The target is DNA-directed RNA polymerase subunit epsilon from Bacillales.

Target sequence, whose residues carry no prefix: MIYKVLYQELAKEVPVRERTQAMYVEAETERRVREKLANKGFNIEYIQVLNEDHLAYEQQSEDYQVENL

Starting antibody Fv, numbered sequentially along its heavy (H:) and light (L:) chains: VH: EVQLVESGPALVKPTQTLTLTCSFSGFSLSDRKDGVSWIRQPPGKALEWLALITKGKNPDYITYSSSLKTRLTISKDTSKSQVVLTMTNMDPVDTATYYCARVLRHKRLGIDTIDLWGRGTLVTVSS VL: QPVLTQPPSASGTPGQRVTISCSGSSSNANNILVSWYQQVPGTAPKLLIYGFRFRASGVPDRFSGSKSATSASLAISGLQSEDEADYYCAAEDSNAPLRWVFGGGTKLTVL

Computed backbone of the complex, before any changes:
């Protein structure tokens, strides 16, 4: 399954809009997503599983790319 | 400056088809950054989302309220900066203020938000 | 289809902090990207918060949004008389992109 993740690269949360980013992660569960990201120093703010329709919508973006983790 | 203005009839008879036009300025529907949505609000009641249209890879991307989708059609004319909503088989319970609104895609976040609203237009369906 | 539940009313006095909750019918509150809207009677809604915590342009710092495992919240600190309005949460359907649902609204009274 593909998950959309909103994150910041700071270990301590700094709620500045321009620093929050999205990435796409392939994993079997949300817990597995968190495990794959555990050592990256990310502040994970939101995780969403993308069903077929959501994935198709996100894939229309020029910036769509699944992270290689 | 972004503006949206709703236009259409103030009074509709039961069973008639309602046609509403959203005329907007300050953005365009030539790419997926911006979309237009329709939301309604019966007098004294909650907001109810109806439909959205945004630029797609042919065709355009369109979504409807699941409960009303058989009665709704949304279309756009990008060159005229207009979006049209059609709602069939009107009933007195459909009396509401109808809003059009911009939907903005926050590209970095991958979030779509209904951010700027028109003033709304009241449509009364006679009993 | 998801349902967003809000308390029908809330109240406070000037200077107080008030919170308004928004609960989804789904068990996955972390997947709800909630927006908050202020509607002064007789006017169109105004966006306050999007993406559960980001303030819209021009919205004062005393408005803030957050989420927990089970709900989203709008907080208004330093309550002012002009904050008397209806407040709505909204979220996209977790199963369908670009399909929104609104909460039932909360009437905030400033005493």

All structures and binding outcomes here are computed predictions, not measurements.

## Variant 1: L:Asp93 and L:Pro97

With threonine in place of L:Asp93 and glutamine in place of L:Pro97, both in CDR-L3, predicted binding is about the same as for the starting design, which remains the reference. The proline's packing against Asp53, His54 and Tyr57 on the target's helix is lost, and the new residues only graze the target. Gains elsewhere, including a hydrogen bond from H:Arg105 to Tyr24, may compensate.

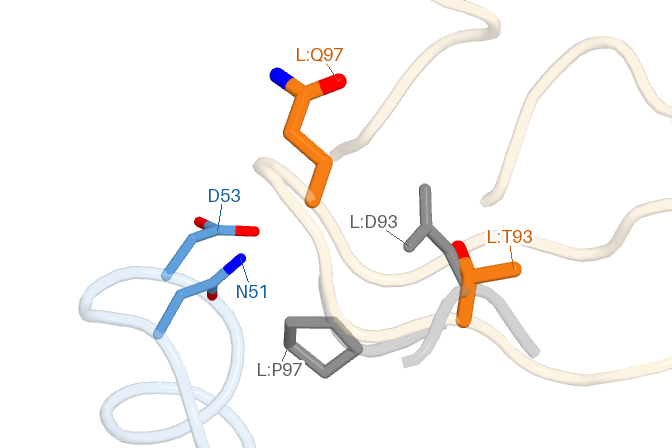
Glutamine in place of L:Pro97 and threonine in place of L:Asp93 near Asn51 and Asp53, with the old binder laid onto the new pose, old side chains gray, new ones orange and target residues blue. In every panel, a dashed line is a polar contact in that particular model; the text follows the consensus of the predictions, so the two can differ.

## Variant 2: L:Tyr50 and L:Asp93

Lysine in place of framework residue L:Tyr50, with serine in place of L:Asp93, has a neutral predicted effect. Neither position holds a steady target contact before or after, although the salt bridge from H:Lys107 to Asp63 disappears.

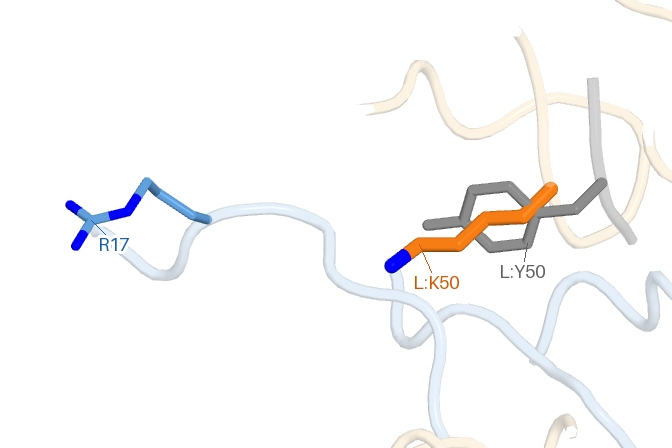
Lysine in place of L:Tyr50, shown with Arg17.

## Variant 3: H:Arg105

Leucine in place of H:Arg105 in CDR-H3 is predicted to weaken binding greatly. The arginine forms a salt bridge with Glu58, which a shorter, uncharged leucine cannot make. That loss is a plausible cause, though the variant cannot be placed reliably on the target.

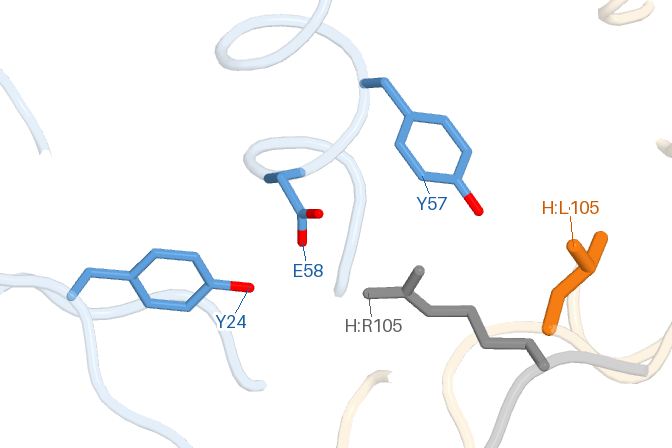
Leucine in place of H:Arg105, with Tyr24, Tyr57 and Glu58.

## Variant 4: H:Thr54 and L:Asn95

The variant with lysine in place of H:Thr54 in CDR-H2 and aspartate in place of L:Asn95 in CDR-L3 is expected to be a stronger binder. Unlike threonine, the long lysine reaches Tyr57 with a hydrogen bond, while the aspartate preserves a backbone hydrogen bond to Asn51. H:Tyr61 also engages Gln60, and H:Ile111 leaves Leu6. Neither mutation is tested alone, and both enter the new reference.

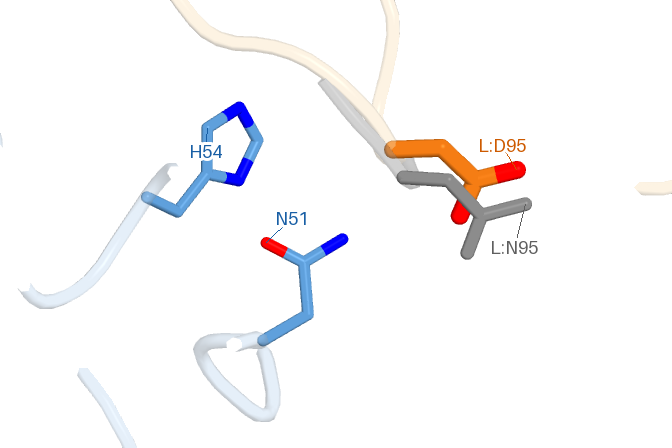
Aspartate in place of L:Asn95, with Asn51 and His54.

## Variant 5: L:Phe52 and L:Ser94

Glycine in place of L:Phe52 in CDR-L2 and glutamine in place of L:Ser94 in CDR-L3 leave predicted binding essentially unchanged. Removing the ring ends its packing against Glu45, while glutamine keeps the backbone hydrogen bond to His54 and adds a hydrogen bond to Tyr46. Neither mutation is kept.

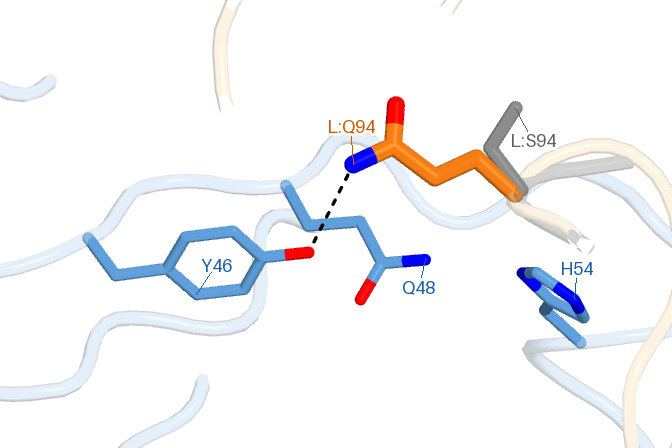
Glutamine in place of L:Ser94, with Tyr46, Gln48 and His54.

## Variant 6: H:Asp112 and L:Leu33

With histidine in place of H:Asp112 in CDR-H3 and tryptophan in place of L:Leu33 in CDR-L1, the antibody is predicted to bind far worse. In the reference, the aspartate lies against Tyr57 and hydrogen-bonds to it, and the leucine rests on Leu6 and Tyr46. Bulky rings may not fit these sites, but no dependable bound structure emerges to show which is responsible.

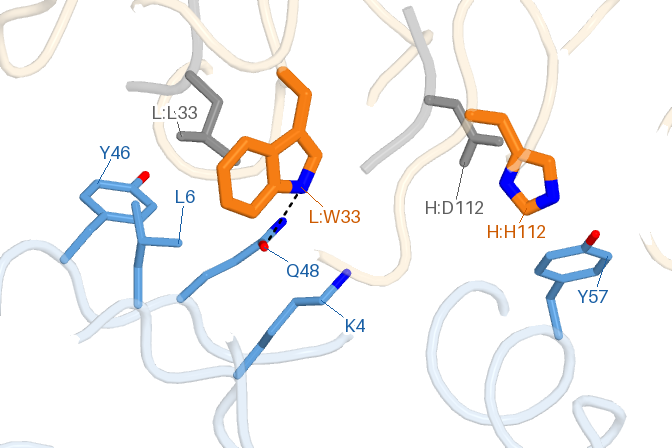
Tryptophan in place of L:Leu33 and histidine in place of H:Asp112, with Leu6, Tyr46 and Tyr57.

## Variant 7: L:Phe52

Glycine in place of L:Phe52, now alone, makes little predicted difference, and the reference stands. The ring's contact with Glu45 appears dispensable, perhaps because neighboring L:Arg53 takes up the packing there.

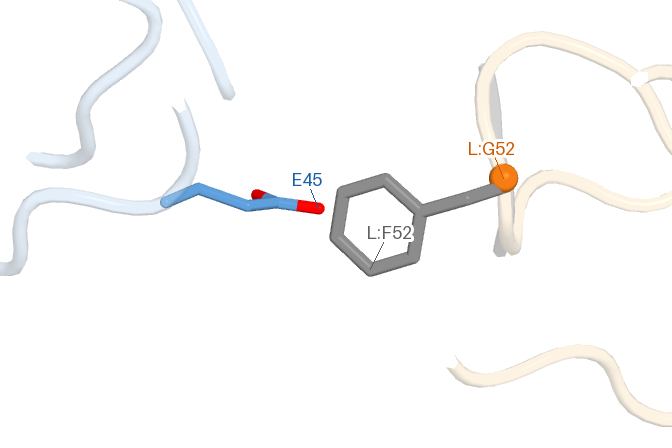
Glycine in place of L:Phe52, with Glu45.

## Variant 8: H:Arg108 and L:Leu98

For tyrosine in place of H:Arg108 in CDR-H3 and methionine in place of L:Leu98 in CDR-L3, the predicted effect is negative. Tyrosine keeps the backbone pairing with Ala22 but trades arginine's hydrogen bond to the Thr20 backbone and contact with Gln21 for packing against Arg19. Methionine still meets Tyr57, yet H:Tyr61 releases Gln60 and L:Ser94 releases His54, so either mutation could contribute.

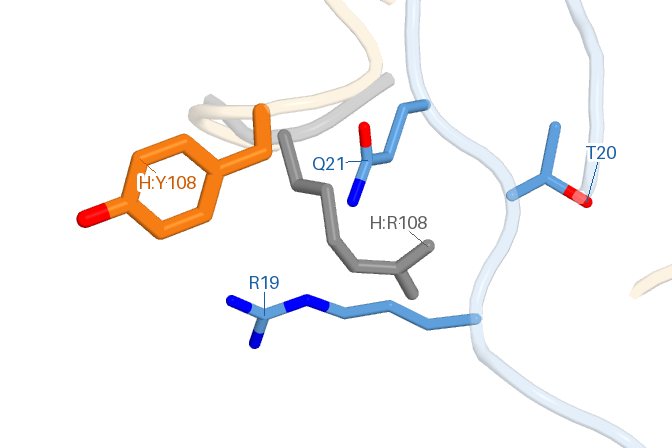
Tyrosine in place of H:Arg108, with Arg19, Thr20 and Gln21.

## Variant 9: L:Arg53 and L:Phe54

Tryptophan in place of L:Arg53 and tyrosine in place of L:Phe54, both in CDR-L2, are predicted to weaken binding. Arginine's salt bridges with Glu18 and Glu45 give way to packing against Arg17 and Glu45. The tyrosine adds hydrogen bonds to Thr20 and Glu45, but these neutral groups apparently cannot replace a positive charge beside acidic residues.

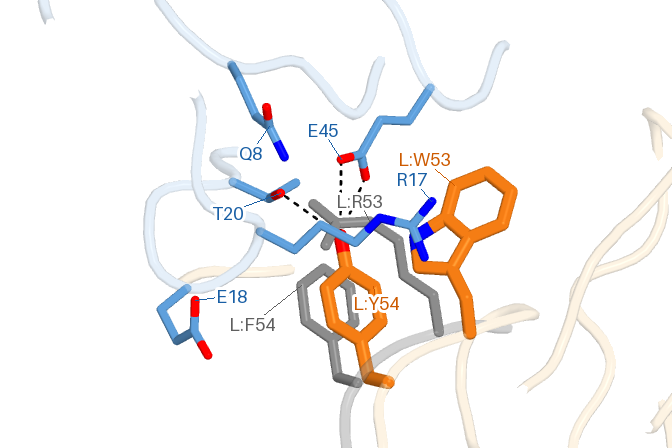
Tryptophan in place of L:Arg53 and tyrosine in place of L:Phe54, with Arg17, Glu18, Thr20 and Glu45.

## Variant 10: H:Tyr61 and L:Leu33

Carrying lysine in place of H:Tyr61 in CDR-H2 and glycine in place of L:Leu33, this variant is expected to be a weaker binder. Lysine loses the tyrosine's hold on Gln60 and only brushes Tyr57, while glycine leaves Leu6 and scarcely reaches Tyr46. Thinner packing at one or both sites probably explains the decline.

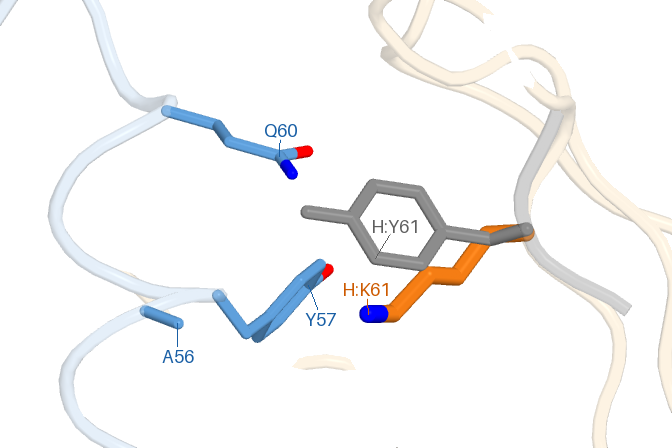
Lysine in place of H:Tyr61, with Ala56, Tyr57 and Gln60.

## Variant 11: L:Leu33 and L:Pro97

The predicted effect of tyrosine in place of L:Leu33 and glycine in place of L:Pro97 is strongly negative. Tyrosine hydrogen-bonds to Lys4 and His54 instead of covering Leu6 and Tyr46, which L:Ile32 now touches. Glycine gives up the proline's helix contacts and may loosen the loop. Variant 1 tolerates losing those contacts, so flexibility or the larger residue at L:33 may matter more.

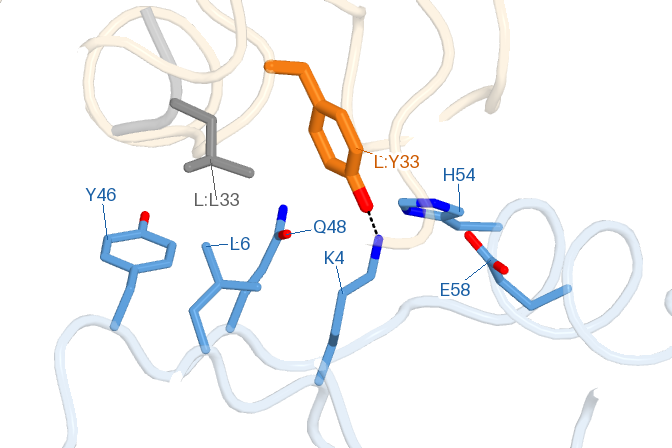
Tyrosine in place of L:Leu33, with Lys4, Leu6, Tyr46 and His54.

## Variant 12: L:Ile32

With phenylalanine in place of L:Ile32 in CDR-L1, the antibody is predicted to bind about as well as the reference, which is retained. Both side chains merely skim Tyr46, so the added bulk finds no new surface to cover.

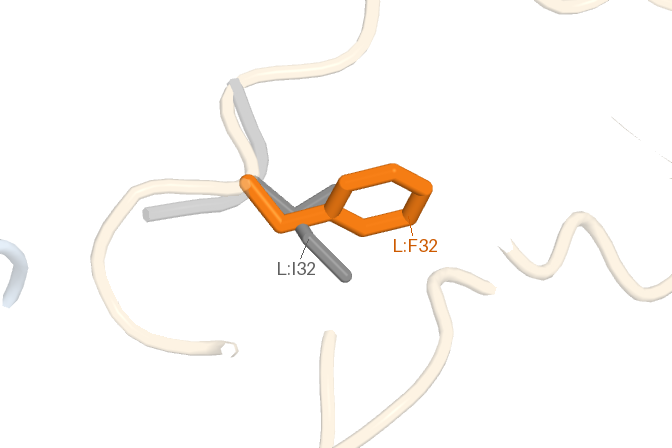
Phenylalanine in place of L:Ile32, with no target residue near enough to draw.

## Variant 13: H:Asp112 and L:Phe54

Isoleucine in place of H:Asp112, together with threonine in place of L:Phe54, is predicted to weaken binding severely. Isoleucine's side chain cannot hydrogen-bond to Tyr57, and threonine offers Thr20 less surface, but the complex is too uncertain to inspect. Both variants that replace H:Asp112 fare very poorly, which implicates the aspartate without isolating it.

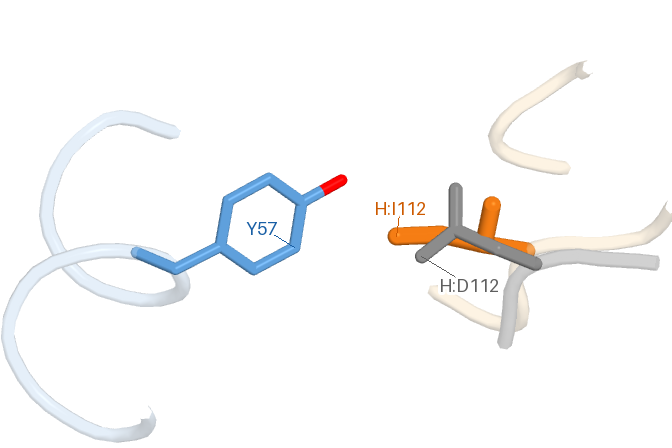
Isoleucine in place of H:Asp112, with Tyr57.

## Variant 14: H:Tyr61 and L:Glu92

For histidine in place of H:Tyr61 and asparagine in place of L:Glu92 in CDR-L3, the predicted effect is negligible, and neither is kept. Histidine, another polar ring, preserves the packing against Tyr57 and the hydrogen bond to Gln60. Asparagine gives up only a marginal contact with His54.

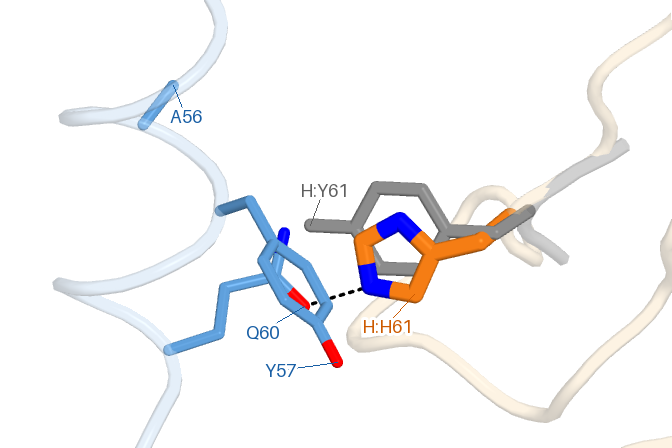
Histidine in place of H:Tyr61, with Ala56, Tyr57 and Gln60.

## Variant 15: H:Gly56 and H:Tyr61

Aspartate in place of H:Gly56 and serine in place of H:Tyr61, both in CDR-H2, leave predicted binding about level, so the reference stays. Serine loses most of the tyrosine's contacts, but aspartate now lies against Gln60 and hydrogen-bonds to it. One loop position may be covering for another.

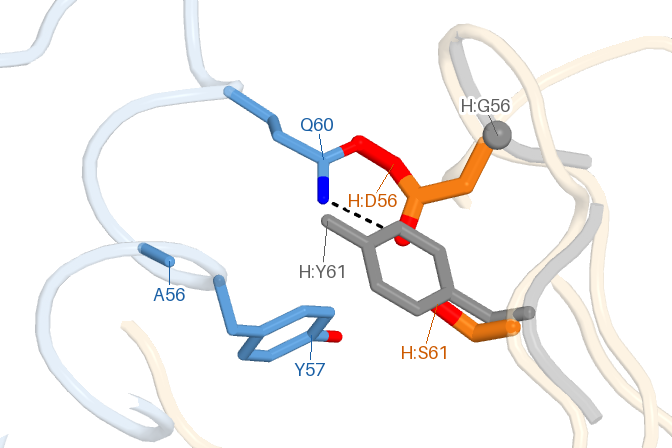
Serine in place of H:Tyr61 and aspartate in place of H:Gly56, with Ala56, Tyr57 and Gln60.

## Variant 16: L:Ile32 and L:Ala96

With proline in place of L:Ile32 and lysine in place of L:Ala96 in CDR-L3, the antibody is predicted to bind better. Alanine's backbone hydrogen bond to His54 gives way to lysine's packing and salt bridge with Asp53, and the L:Ser94 backbone gains a hydrogen bond to Asn51. The charge pairing is a plausible cause, although proline, still at the fringe of Tyr46, could help by stiffening CDR-L1. Both mutations join the reference.

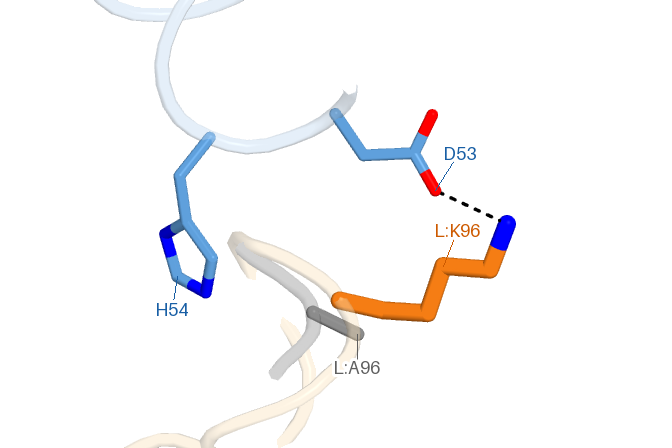
Lysine in place of L:Ala96, with Asp53 and His54.

## Variant 17: H:Gly110

Leucine in place of H:Gly110 in CDR-H3 is predicted to strengthen binding. The backbone hydrogen bond to Lys4 survives, and the new side chain settles against Lys4, Ala22 and Tyr24. Covering this strand surface seems to outweigh the contacts lost between H:Tyr61 and Gln60 and between L:Phe52 and Glu45. The variant becomes the reference.

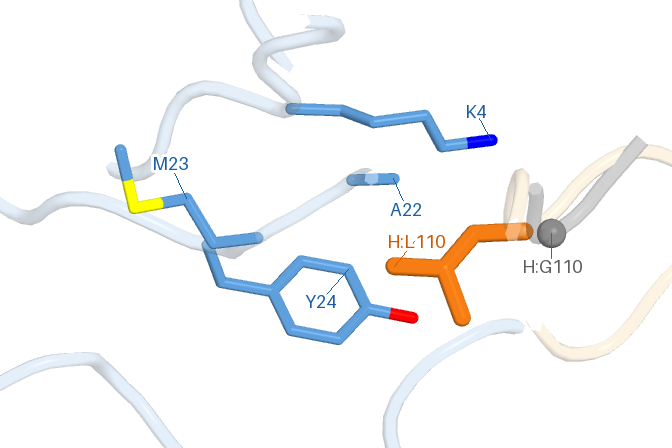
Leucine in place of H:Gly110, with Lys4, Ala22, Met23 and Tyr24.

## Variant 18: H:Tyr61 and H:Ile111

Tryptophan in place of H:Tyr61 and proline in place of H:Ile111 in CDR-H3 give a variant expected to be a weaker binder. Tryptophan extends the contact from Tyr57 to Ala56 and Gln60, but CDR-H3 loses its backbone pairing with Ala22, salt bridge with Asp63 and packing against Thr20. Since the isoleucine only grazes Lys4, proline may act by distorting the loop.

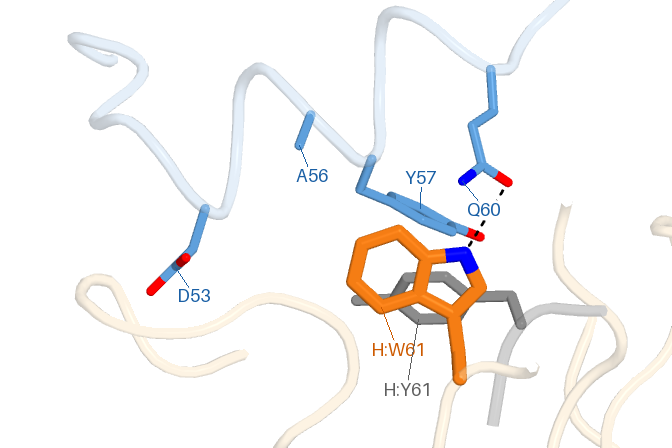
Tryptophan in place of H:Tyr61, with Asp53, Ala56, Tyr57 and Gln60.

## The final design

Variant 17 is the best overall and is predicted to bind far better than the starting antibody. It carries the new residues H:Lys54, H:Leu110, L:Pro32, L:Asp95 and L:Lys96.

Final sequence: VH: EVQLVESGPALVKPTQTLTLTCSFSGFSLSDRKDGVSWIRQPPGKALEWLALIKKGKNPDYITYSSSLKTRLTISKDTSKSQVVLTMTNMDPVDTATYYCARVLRHKRLLIDTIDLWGRGTLVTVSS VL: QPVLTQPPSASGTPGQRVTISCSGSSSNANNPLVSWYQQVPGTAPKLLIYGFRFRASGVPDRFSGSKSATSASLAISGLQSEDEADYYCAAEDSDKPLRWVFGGGTKLTVL

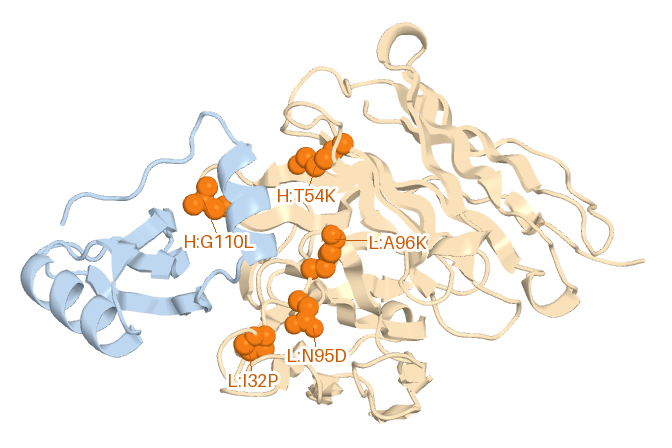
The final complex, with the target pale blue, the binder pale orange and side chains that differ from the start as orange spheres.

The predictions favor a CDR-H3 that spans the target's strands and helix. Single mutations give the clearest evidence: arginine at H:105 to pair with Glu58, and hydrophobic leucine at H:110 to cover Lys4, Ala22 and Tyr24. Paired mutations also support arginine at H:108 along the strand at Ala22, and aspartate at H:112 and lysine at H:54 to hydrogen-bond with Tyr57. A polar ring suits H:61.

In the light chain, the predictions favor a medium-sized hydrophobic residue at L:33 against Tyr46 and a positive charge at L:53 beside Glu45. Lysine at L:96 accompanies a predicted gain, though its salt bridge with Asp53 is not among the final contacts. L:Pro97 and L:Leu98 rest on the helix, while L:32, L:52 and L:93 tolerate change. The mutations to avoid are those that remove the charges at H:105, H:108, H:112 or L:53, make L:33 much larger or smaller, or risk reshaping a contact loop, as proline at H:111 and glycine at L:97 may do.